Engineer: The target is an iron-sulfur cluster biosynthesis family protein from Bacillaceae.

Target sequence: MNIQITKSAFSELSNRSNTFLDNYLSLKYDIDGCGCVVSGVIHLVEVELTEIEESLVLAKSNLPNVKVVYERQYEWVYDDDMLIDYESKVNSFILKSSNQIFNPRMKFIQEG

Starting nanobody, numbered sequentially: EVQLVESGGGLVQAGGSLRLSCVASGILSDDDIMAWYRQPPGNERDWVATIVERNTLYADSVKGRFTVSRDNAKNTLYLQMNSLEPEDTATYYCWDFEPDIWGQGTLVTVSS

Backbone model:
């Protein structure tokens, strides 16, 4: 997976977190509520990791100091080329590709 | 079109201070994202500090000791380094998010 982070998304991450460049950003596929694997919701989660576990895959980011991981078991959810954007009109992150919008209102969650 | 030139490196004793400068030769905007990285001898390039709009972000290893700032009138990014330790010995690089360019680096050597 290649992931692009726009300037607006980077700026908003820096507004919400003083630590995200020391940590990992995780794309987490949440299937709570229905138990249906194809109906999950994707969250962007800041996580502290000392090493990348086998259950996680490191994405190739356009930014040298931004580390993005995603869940190996949910790789089928994503496209090869992904974009994280921020839309100030709705105060939300957007996860998309050239083919589809994965989450037009993606939450950013900081895990302590 | 934009070139970055670092200066201010040199030899300093442990506990000392240095101020690094990065002069941009092109047009910079106030919303540009700029950063300092360092490459210790025989190691990979590590993130040090980032300035984005009104926010500053620091690696844990330099928090409280280093300060990043920007003078828009001079198109110059600064890194004030205080309480220097031998582990701070590295080549320090300036980086600009857009157009994704690096300076040539300036060597900082901290002697015990």
């Amino acid at each position: 997976m290649n992931i692009q982070i726009t300037k607006s998304a980077f700026s908003e991450l820096s507004n919400r977190s003083n630590t995200f460049l020391d940590n990992y950003l995780s794309l987490k596929y949440d299937i709570d509520g229905c138990g249906c694997v194809v109906s999950g919701v994707i969250h962007l989660v800041e996580v502290e990791l000392t090493e990348i576990e086998e259950s996680l895959v490191l994405a190739k980011s356009n930014l040298p100091n931004v580390k993005v991981v995603y869940e190996r078991q949910y790789e089928w959810v994503y496209d090869d080329d992904m974009l994280i954007d921020y839309e100030s009109k709705v105060n939300s992150f957007i996860l998309k590709s050239s083919n589809q919008i994965f989450n037009p209102r993606m939450k950013f969650i900081q895990e302590g | 079109e934009v070139q970055l030139v670092e200066s201010g490196g040199g030899l300093v004793q442990a506990g000392g201070s240095l101020r690094l400068s990065c002069v941009a030769s092109g047009i910079l905007s106030d919303d540009d994202i700029m950063a300092w990285y360092r490459q210790p001898p025989g190691n990979e390039r590590d993130w040090v500090a980032t300035i984005v709009e009104r926010n500053t972000l620091y690696a844990d290893s330099v928090k409280g000791r280093f300060t990043v700032s920007r003078d828009n009138a001079k198109n110059t990014l600064y890194l004030q380094m205080n309480s220097l330790e031998p582990e701070d010995t590295a080549t320090y690089y300036c980086w600009d998010f857009e157009p994704d360019i690096w300076g040539q680096g300036t060597l900082v050597t901290v002697s015990s």

Analyst: All structures and binding outcomes here are computer predictions, not measurements.

Engineer: The first candidate is I33F+F97D. The binder's I33, in CDR1, rests on target F10, and its F97, in CDR3, on target K7, F10 and L63. Does this enhance binding?

Analyst: No, predicted binding falls sharply, and no reliable pose emerges. Burying a charge at 97 probably costs hydrophobic contact, though a ring at 33 may also crowd F10.

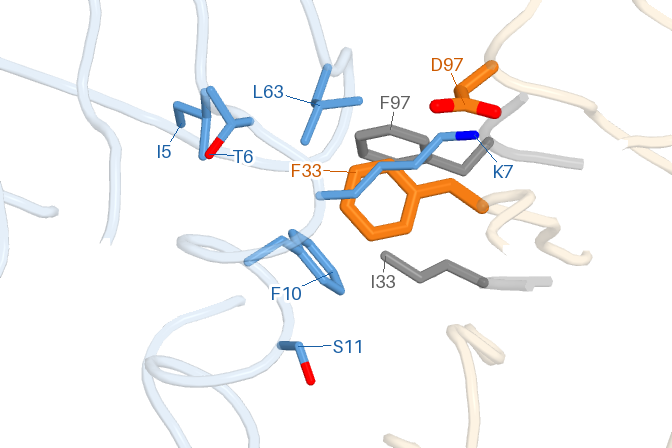
I33F+F97D near target K7, F10 and L63, with old side chains gray, new ones orange and target residues blue. These views use one predicted model apiece and draw its polar contacts as dashes; the text goes by what most predictions agree on, which may be fewer bonds.

Engineer: Next is D32P+Y58F. Binder D32 salt-bridges target K7, while Y58, in CDR2, grazes target D22. Is my colleague right that this binds more poorly than the incumbent?

Analyst: No, predicted binding is comparable, and the incumbent stays. P32 only brushes K7, and F58 still grazes D22. Binder S29 and the D30 backbone gain hydrogen bonds to K7, perhaps offsetting the lost bridge.

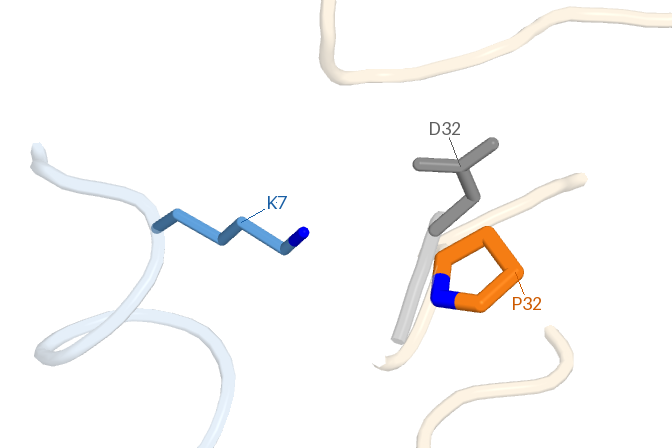
D32P beside target K7.

Engineer: D32G+I33D replaces the bridge to target K7 and the contact with target F10. Gain or loss?

Analyst: Seemingly a large loss, with no dependable predicted pose. Aspartate is a poor partner for F10's ring, and glycine may loosen the loop.

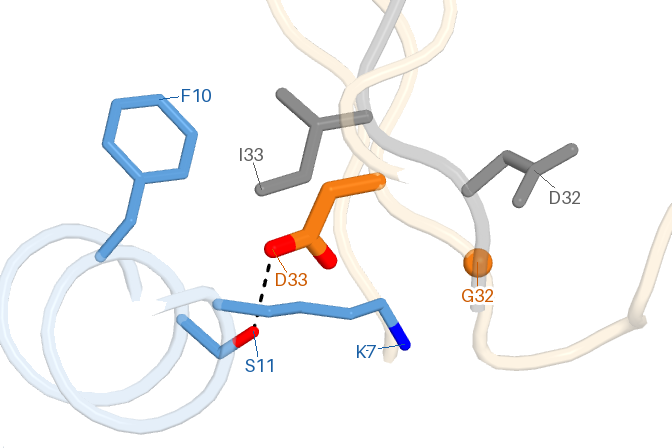
D32G+I33D near target K7, F10 and S11.

Engineer: I33Y+L57W changes that F10 contact and CDR2's L57, which lies against target S14, N18, F20 and L21. Is it favourable?

Analyst: No, it is predicted to be strongly unfavourable, and no convincing complex forms. Either large ring might be too bulky for its site.

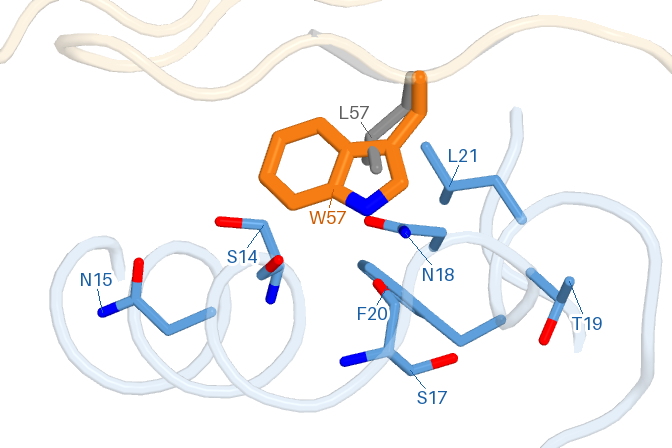
L57W laid onto the incumbent's pose, near target S14, N18, F20 and L21.

Engineer: In D31S+D32Y, both original aspartates salt-bridge target K7. Is binding increased, decreased or unchanged?

Analyst: Decreased, in the prediction. S31 hardly reaches K7, and Y32 finds no lasting partner. Replacing D32 was tolerated with proline, so this lysine may need at least one of the two acids.

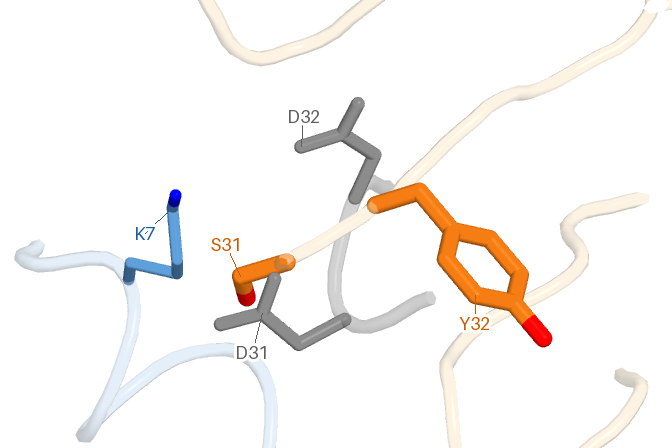
D31S+D32Y beside target K7.

Engineer: Now V52T+D100I. CDR2's V52 sits against target S11, and CDR3's D100 has no consistent contact. Worse or better?

Analyst: Better, as modelled, so this becomes the incumbent. I100 settles against target N62 and L63, while T52 only skims F10 and S14. Binder Y37 trades its hydrogen bond with target N65 for one with the P64 backbone, and binder N55 loses its bond to N15. The new hydrophobic contact at 100 plausibly helps, but neither swap is tested alone.

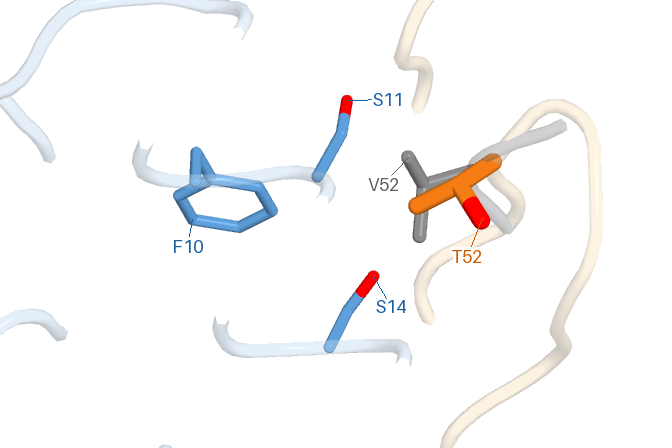
V52T near target F10, S11 and S14.

Engineer: With those carried forward, take L57V+F97W. Binder L57 now touches target S14 and N18, and F97 touches T6, K7, F10 and L63. Does binding improve?

Analyst: No, predicted binding weakens. W97 keeps the same partners, while V57 retains only N18. Valine may be too short, or tryptophan may fit less well.

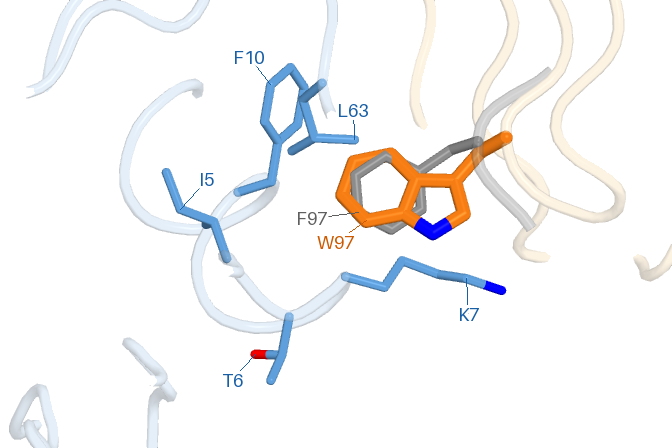
F97W among target T6, K7, F10 and L63.

Engineer: T50S+L57F alters CDR2's T50, against target F10, and L57, against target S14 and N18. Is it weaker than the incumbent, as my colleague suspects?

Analyst: Yes, the prediction sides with your colleague. S50 leaves F10 and hydrogen-bonds to target N65, while F57 adds F20 and L21. Salt bridges appear elsewhere, but binder Y37 loses its bond to target P64, and binder W95 its packing there. Those hydrophobic losses may outweigh the additions.

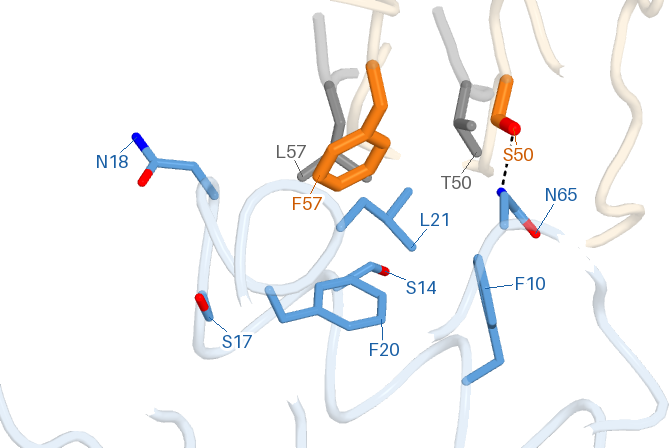
T50S+L57F near target F10, F20, L21 and N65.

Engineer: Consider T52H+L57Q. Binder T52 skims target F10 and S14, and L57 meets S14 and N18. A gain or a loss?

Analyst: Seemingly a heavy loss, with no trustworthy predicted pose. Histidine may overfill position 52, and glutamine removes a hydrophobic side chain near target F20 and L21.

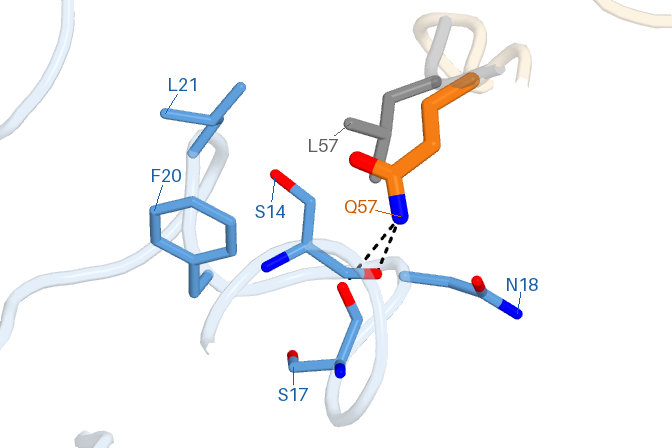
L57Q near target S14, N18, F20 and L21.

Engineer: Then I33L+N55A. Binder I33 now contacts target K7 and F10, and CDR2's N55 hydrogen-bonds to target N18 and the S14 backbone. A favourable change?

Analyst: No, markedly unfavourable in the prediction. L33 keeps only F10, and A55 scarcely meets S14. Binder R54 gains a salt bridge to target E12, yet the lost hydrogen bonds at 55 may matter more.

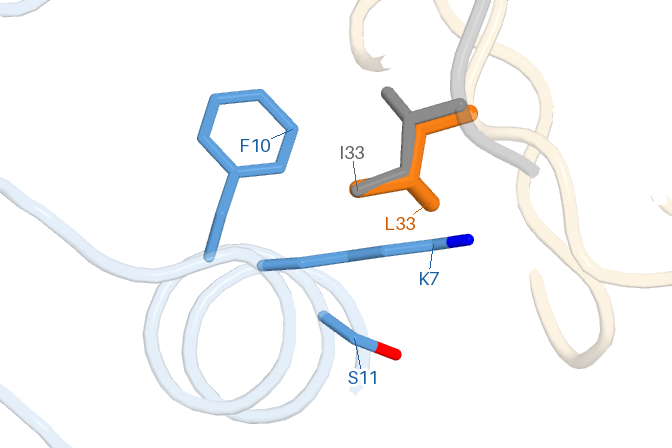
I33L near target K7, F10 and S11.

Engineer: D31Q+T52I replaces a salt bridge to target K7 and a light touch on target F10 and S14. How would you classify binding?

Analyst: Predicted to decrease. Q31 makes just a backbone hydrogen bond with K7, and I52 leans on target S11. The missing charge is a likely cause, though isoleucine may also suit the nearby serines poorly.

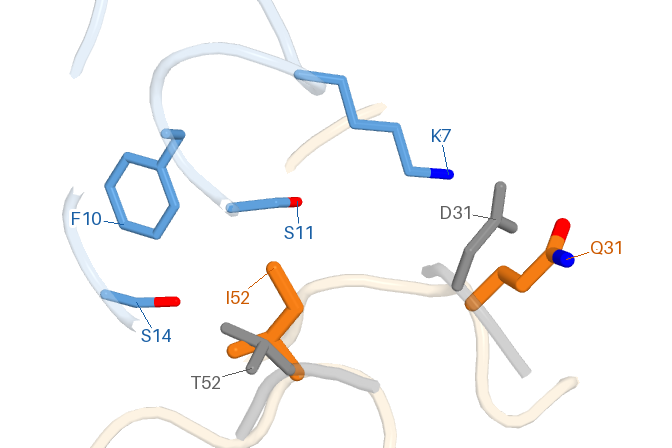
D31Q+T52I near target K7, F10, S11 and S14.

Engineer: In T50M+R54L, binder T50 rests on target F10, and CDR2's R54 just reaches target N15. Is binding worse or better?

Analyst: Better by prediction, and both swaps join the incumbent. M50 spans target F10 and L21, and L54 lies on S11 and N15. Binder D46 and W47 gain hydrogen bonds to target N65 and D22 respectively, and binder D60 no longer sits close to the like-charged D22. Methionine's reach and leucine's compact shape probably cover this surface more fully.

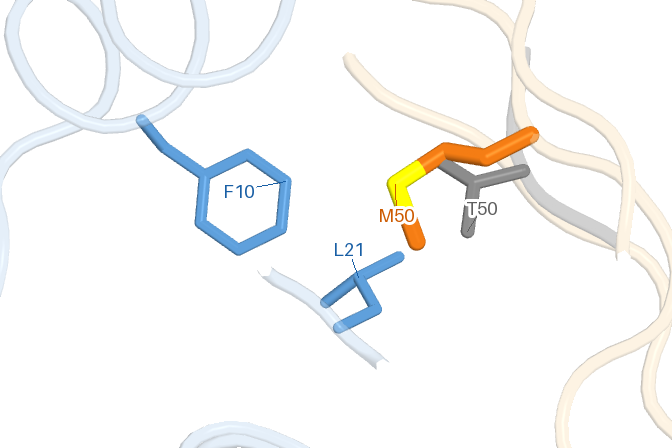
T50M beside target F10 and L21.

Engineer: From there, T52Y+L54F. Binder T52 now nestles against target F10, S11 and S14, hydrogen-bonding to S14, and L54 covers S11 and N15. Does this strengthen binding?

Analyst: No, predicted binding drops steeply, leaving no credible pose. Two rings probably cannot fit so close to the target's helix.

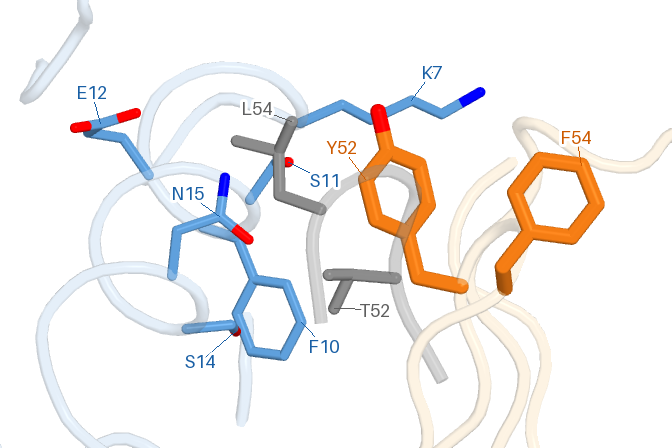
T52Y+L54F near target F10, S11, S14 and N15.

Engineer: T52E+L54R puts charges at those same helix contacts. Is my colleague right to expect poorer binding?

Analyst: Yes, far poorer in the model. E52 hydrogen-bonds to target S11 and S14 but leaves F10, R54 hardly touches N15, and binder N55 loses its bonds to S14 and N18. Long charged side chains seem to disturb a close fit.

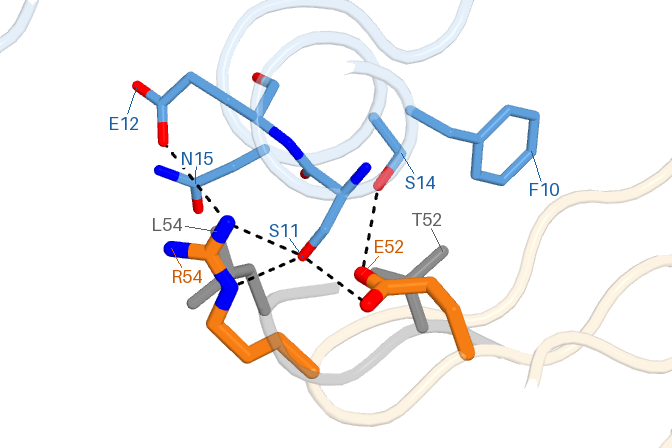
T52E+L54R near target F10, S11, S14 and N15.

Engineer: Next, I33V+F97Y. Binder I33 contacts target K7 and F10, and F97 contacts T6, K7, F10 and L63. Gain or loss?

Analyst: Seemingly a large predicted loss. V33 keeps only F10. Y97 hydrogen-bonds to the backbone of target I5 and K7 but gives up F10, and binder I100 slips off L63. The hydroxyl may pull the ring away from its hydrophobic seat.

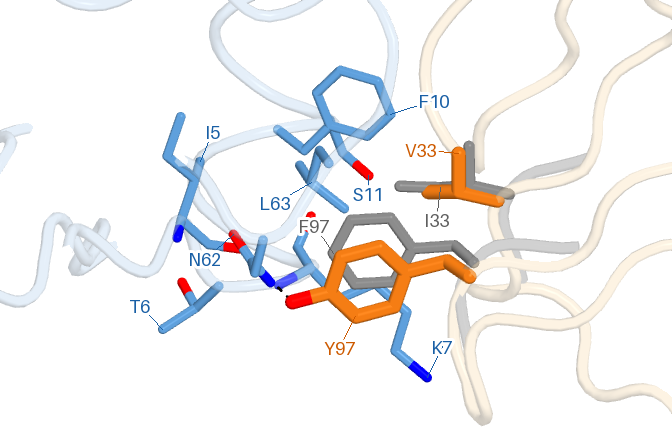
I33V+F97Y near target I5, K7, F10 and L63.

Engineer: L54S+F97Y pairs that swap at 97 with one at binder L54, which covers target S11 and N15. Is it favourable?

Analyst: No, the prediction is strongly unfavourable. S54 hydrogen-bonds to N15, binder T52 loses its hold on S11 and S14, and Y97 again binds the backbone while leaving F10. That repetition casts suspicion on tyrosine without isolating it.

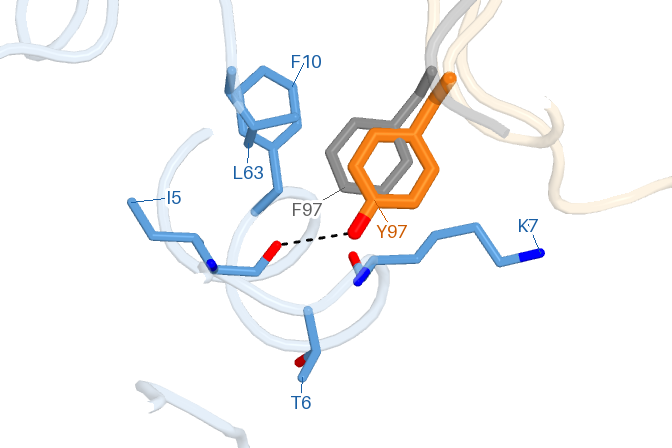
F97Y near target I5, K7, F10 and L63.

Engineer: In I33S+L57I, binder I33 touches target K7 and F10, and L57 touches S14, N18 and F20. Increased, decreased or unchanged?

Analyst: Predicted binding is increased, making this the incumbent. S33 keeps F10, and I57 keeps N18 and F20. Binder W95 gains target F10, and N55 packs against N15 but loses its bond to N18. A small residue at 33 may let W95 approach, though the contacts don't clearly explain the gain.

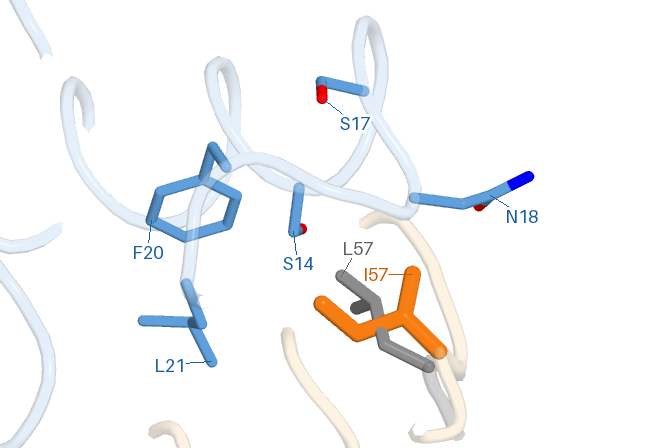
L57I near target S14, N18 and F20.

Engineer: Take S29Q+T52S. CDR1's S29 hydrogen-bonds to target K7, while T52 touches F10, S11 and S14 and hydrogen-bonds to S14. Worse or better?

Analyst: Neither; predicted binding is about the same, so the incumbent stands. Q29 only brushes K7. S52 leaves F10 but keeps S11 and the S14 bond, while binder M50 trades target L21 for S14 and F20. A small hydroxyl side chain appears sufficient at 52.

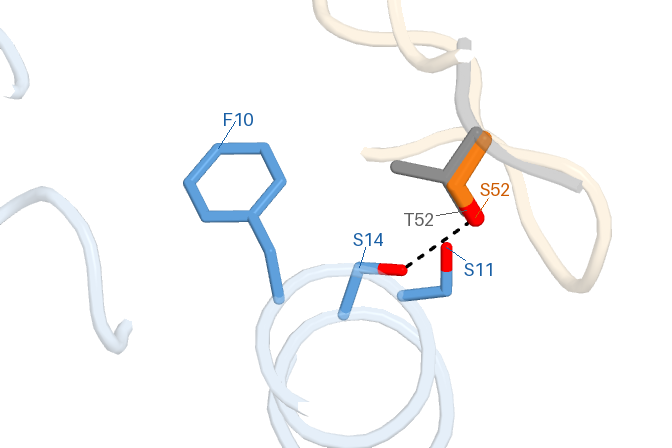
T52S near target F10, S11 and S14.

Engineer: Which design is best overall?

Analyst: The one carrying I33S+T50M+V52T+R54L+L57I+D100I. It is predicted to bind far better than the start, with a confidently modelled interface.

Final sequence: EVQLVESGGGLVQAGGSLRLSCVASGILSDDDSMAWYRQPPGNERDWVAMITELNTIYADSVKGRFTVSRDNAKNTLYLQMNSLEPEDTATYYCWDFEPIIWGQGTLVTVSS

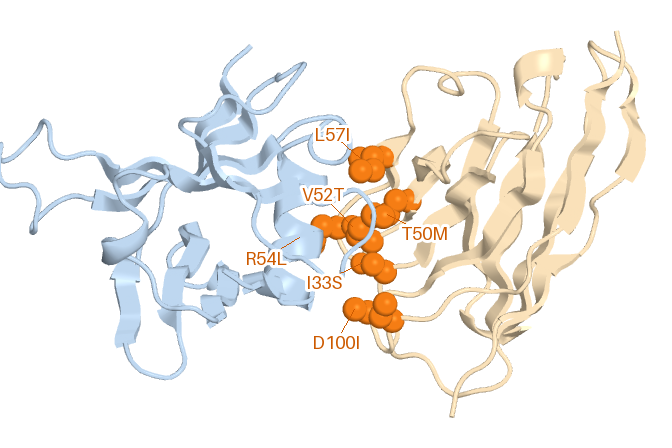
The final complex, target pale blue and binder pale orange, with side chains that differ from the start as orange spheres.

Engineer: What does this target want from a binder?

Analyst: The predictions favor hydrophobic cover for target F10, L21, L63 and P64, supplied by binder M50, W95, F97 and I100, with framework Y37, W47 and W102 alongside. They favor acids at binder 31 and 98 for target K7, while the acid at 32 appears dispensable. Along the target's S11, S14 and N15, they favor a small hydroxyl residue at binder 52, leucine at 54 and a hydrogen-bonding asparagine at 55. The best design also has serine at 33, and isoleucine at 57 against target N18 and F20.

Since the swaps come in pairs, the cautions are inferences. The predictions disfavor rings at binder 33, 52, 54 and 57, charges at 33, 52 and 97, and replacing D31, N55 or F97. New hydrogen bonds or salt bridges seem a poor trade when they cost packing around target F10.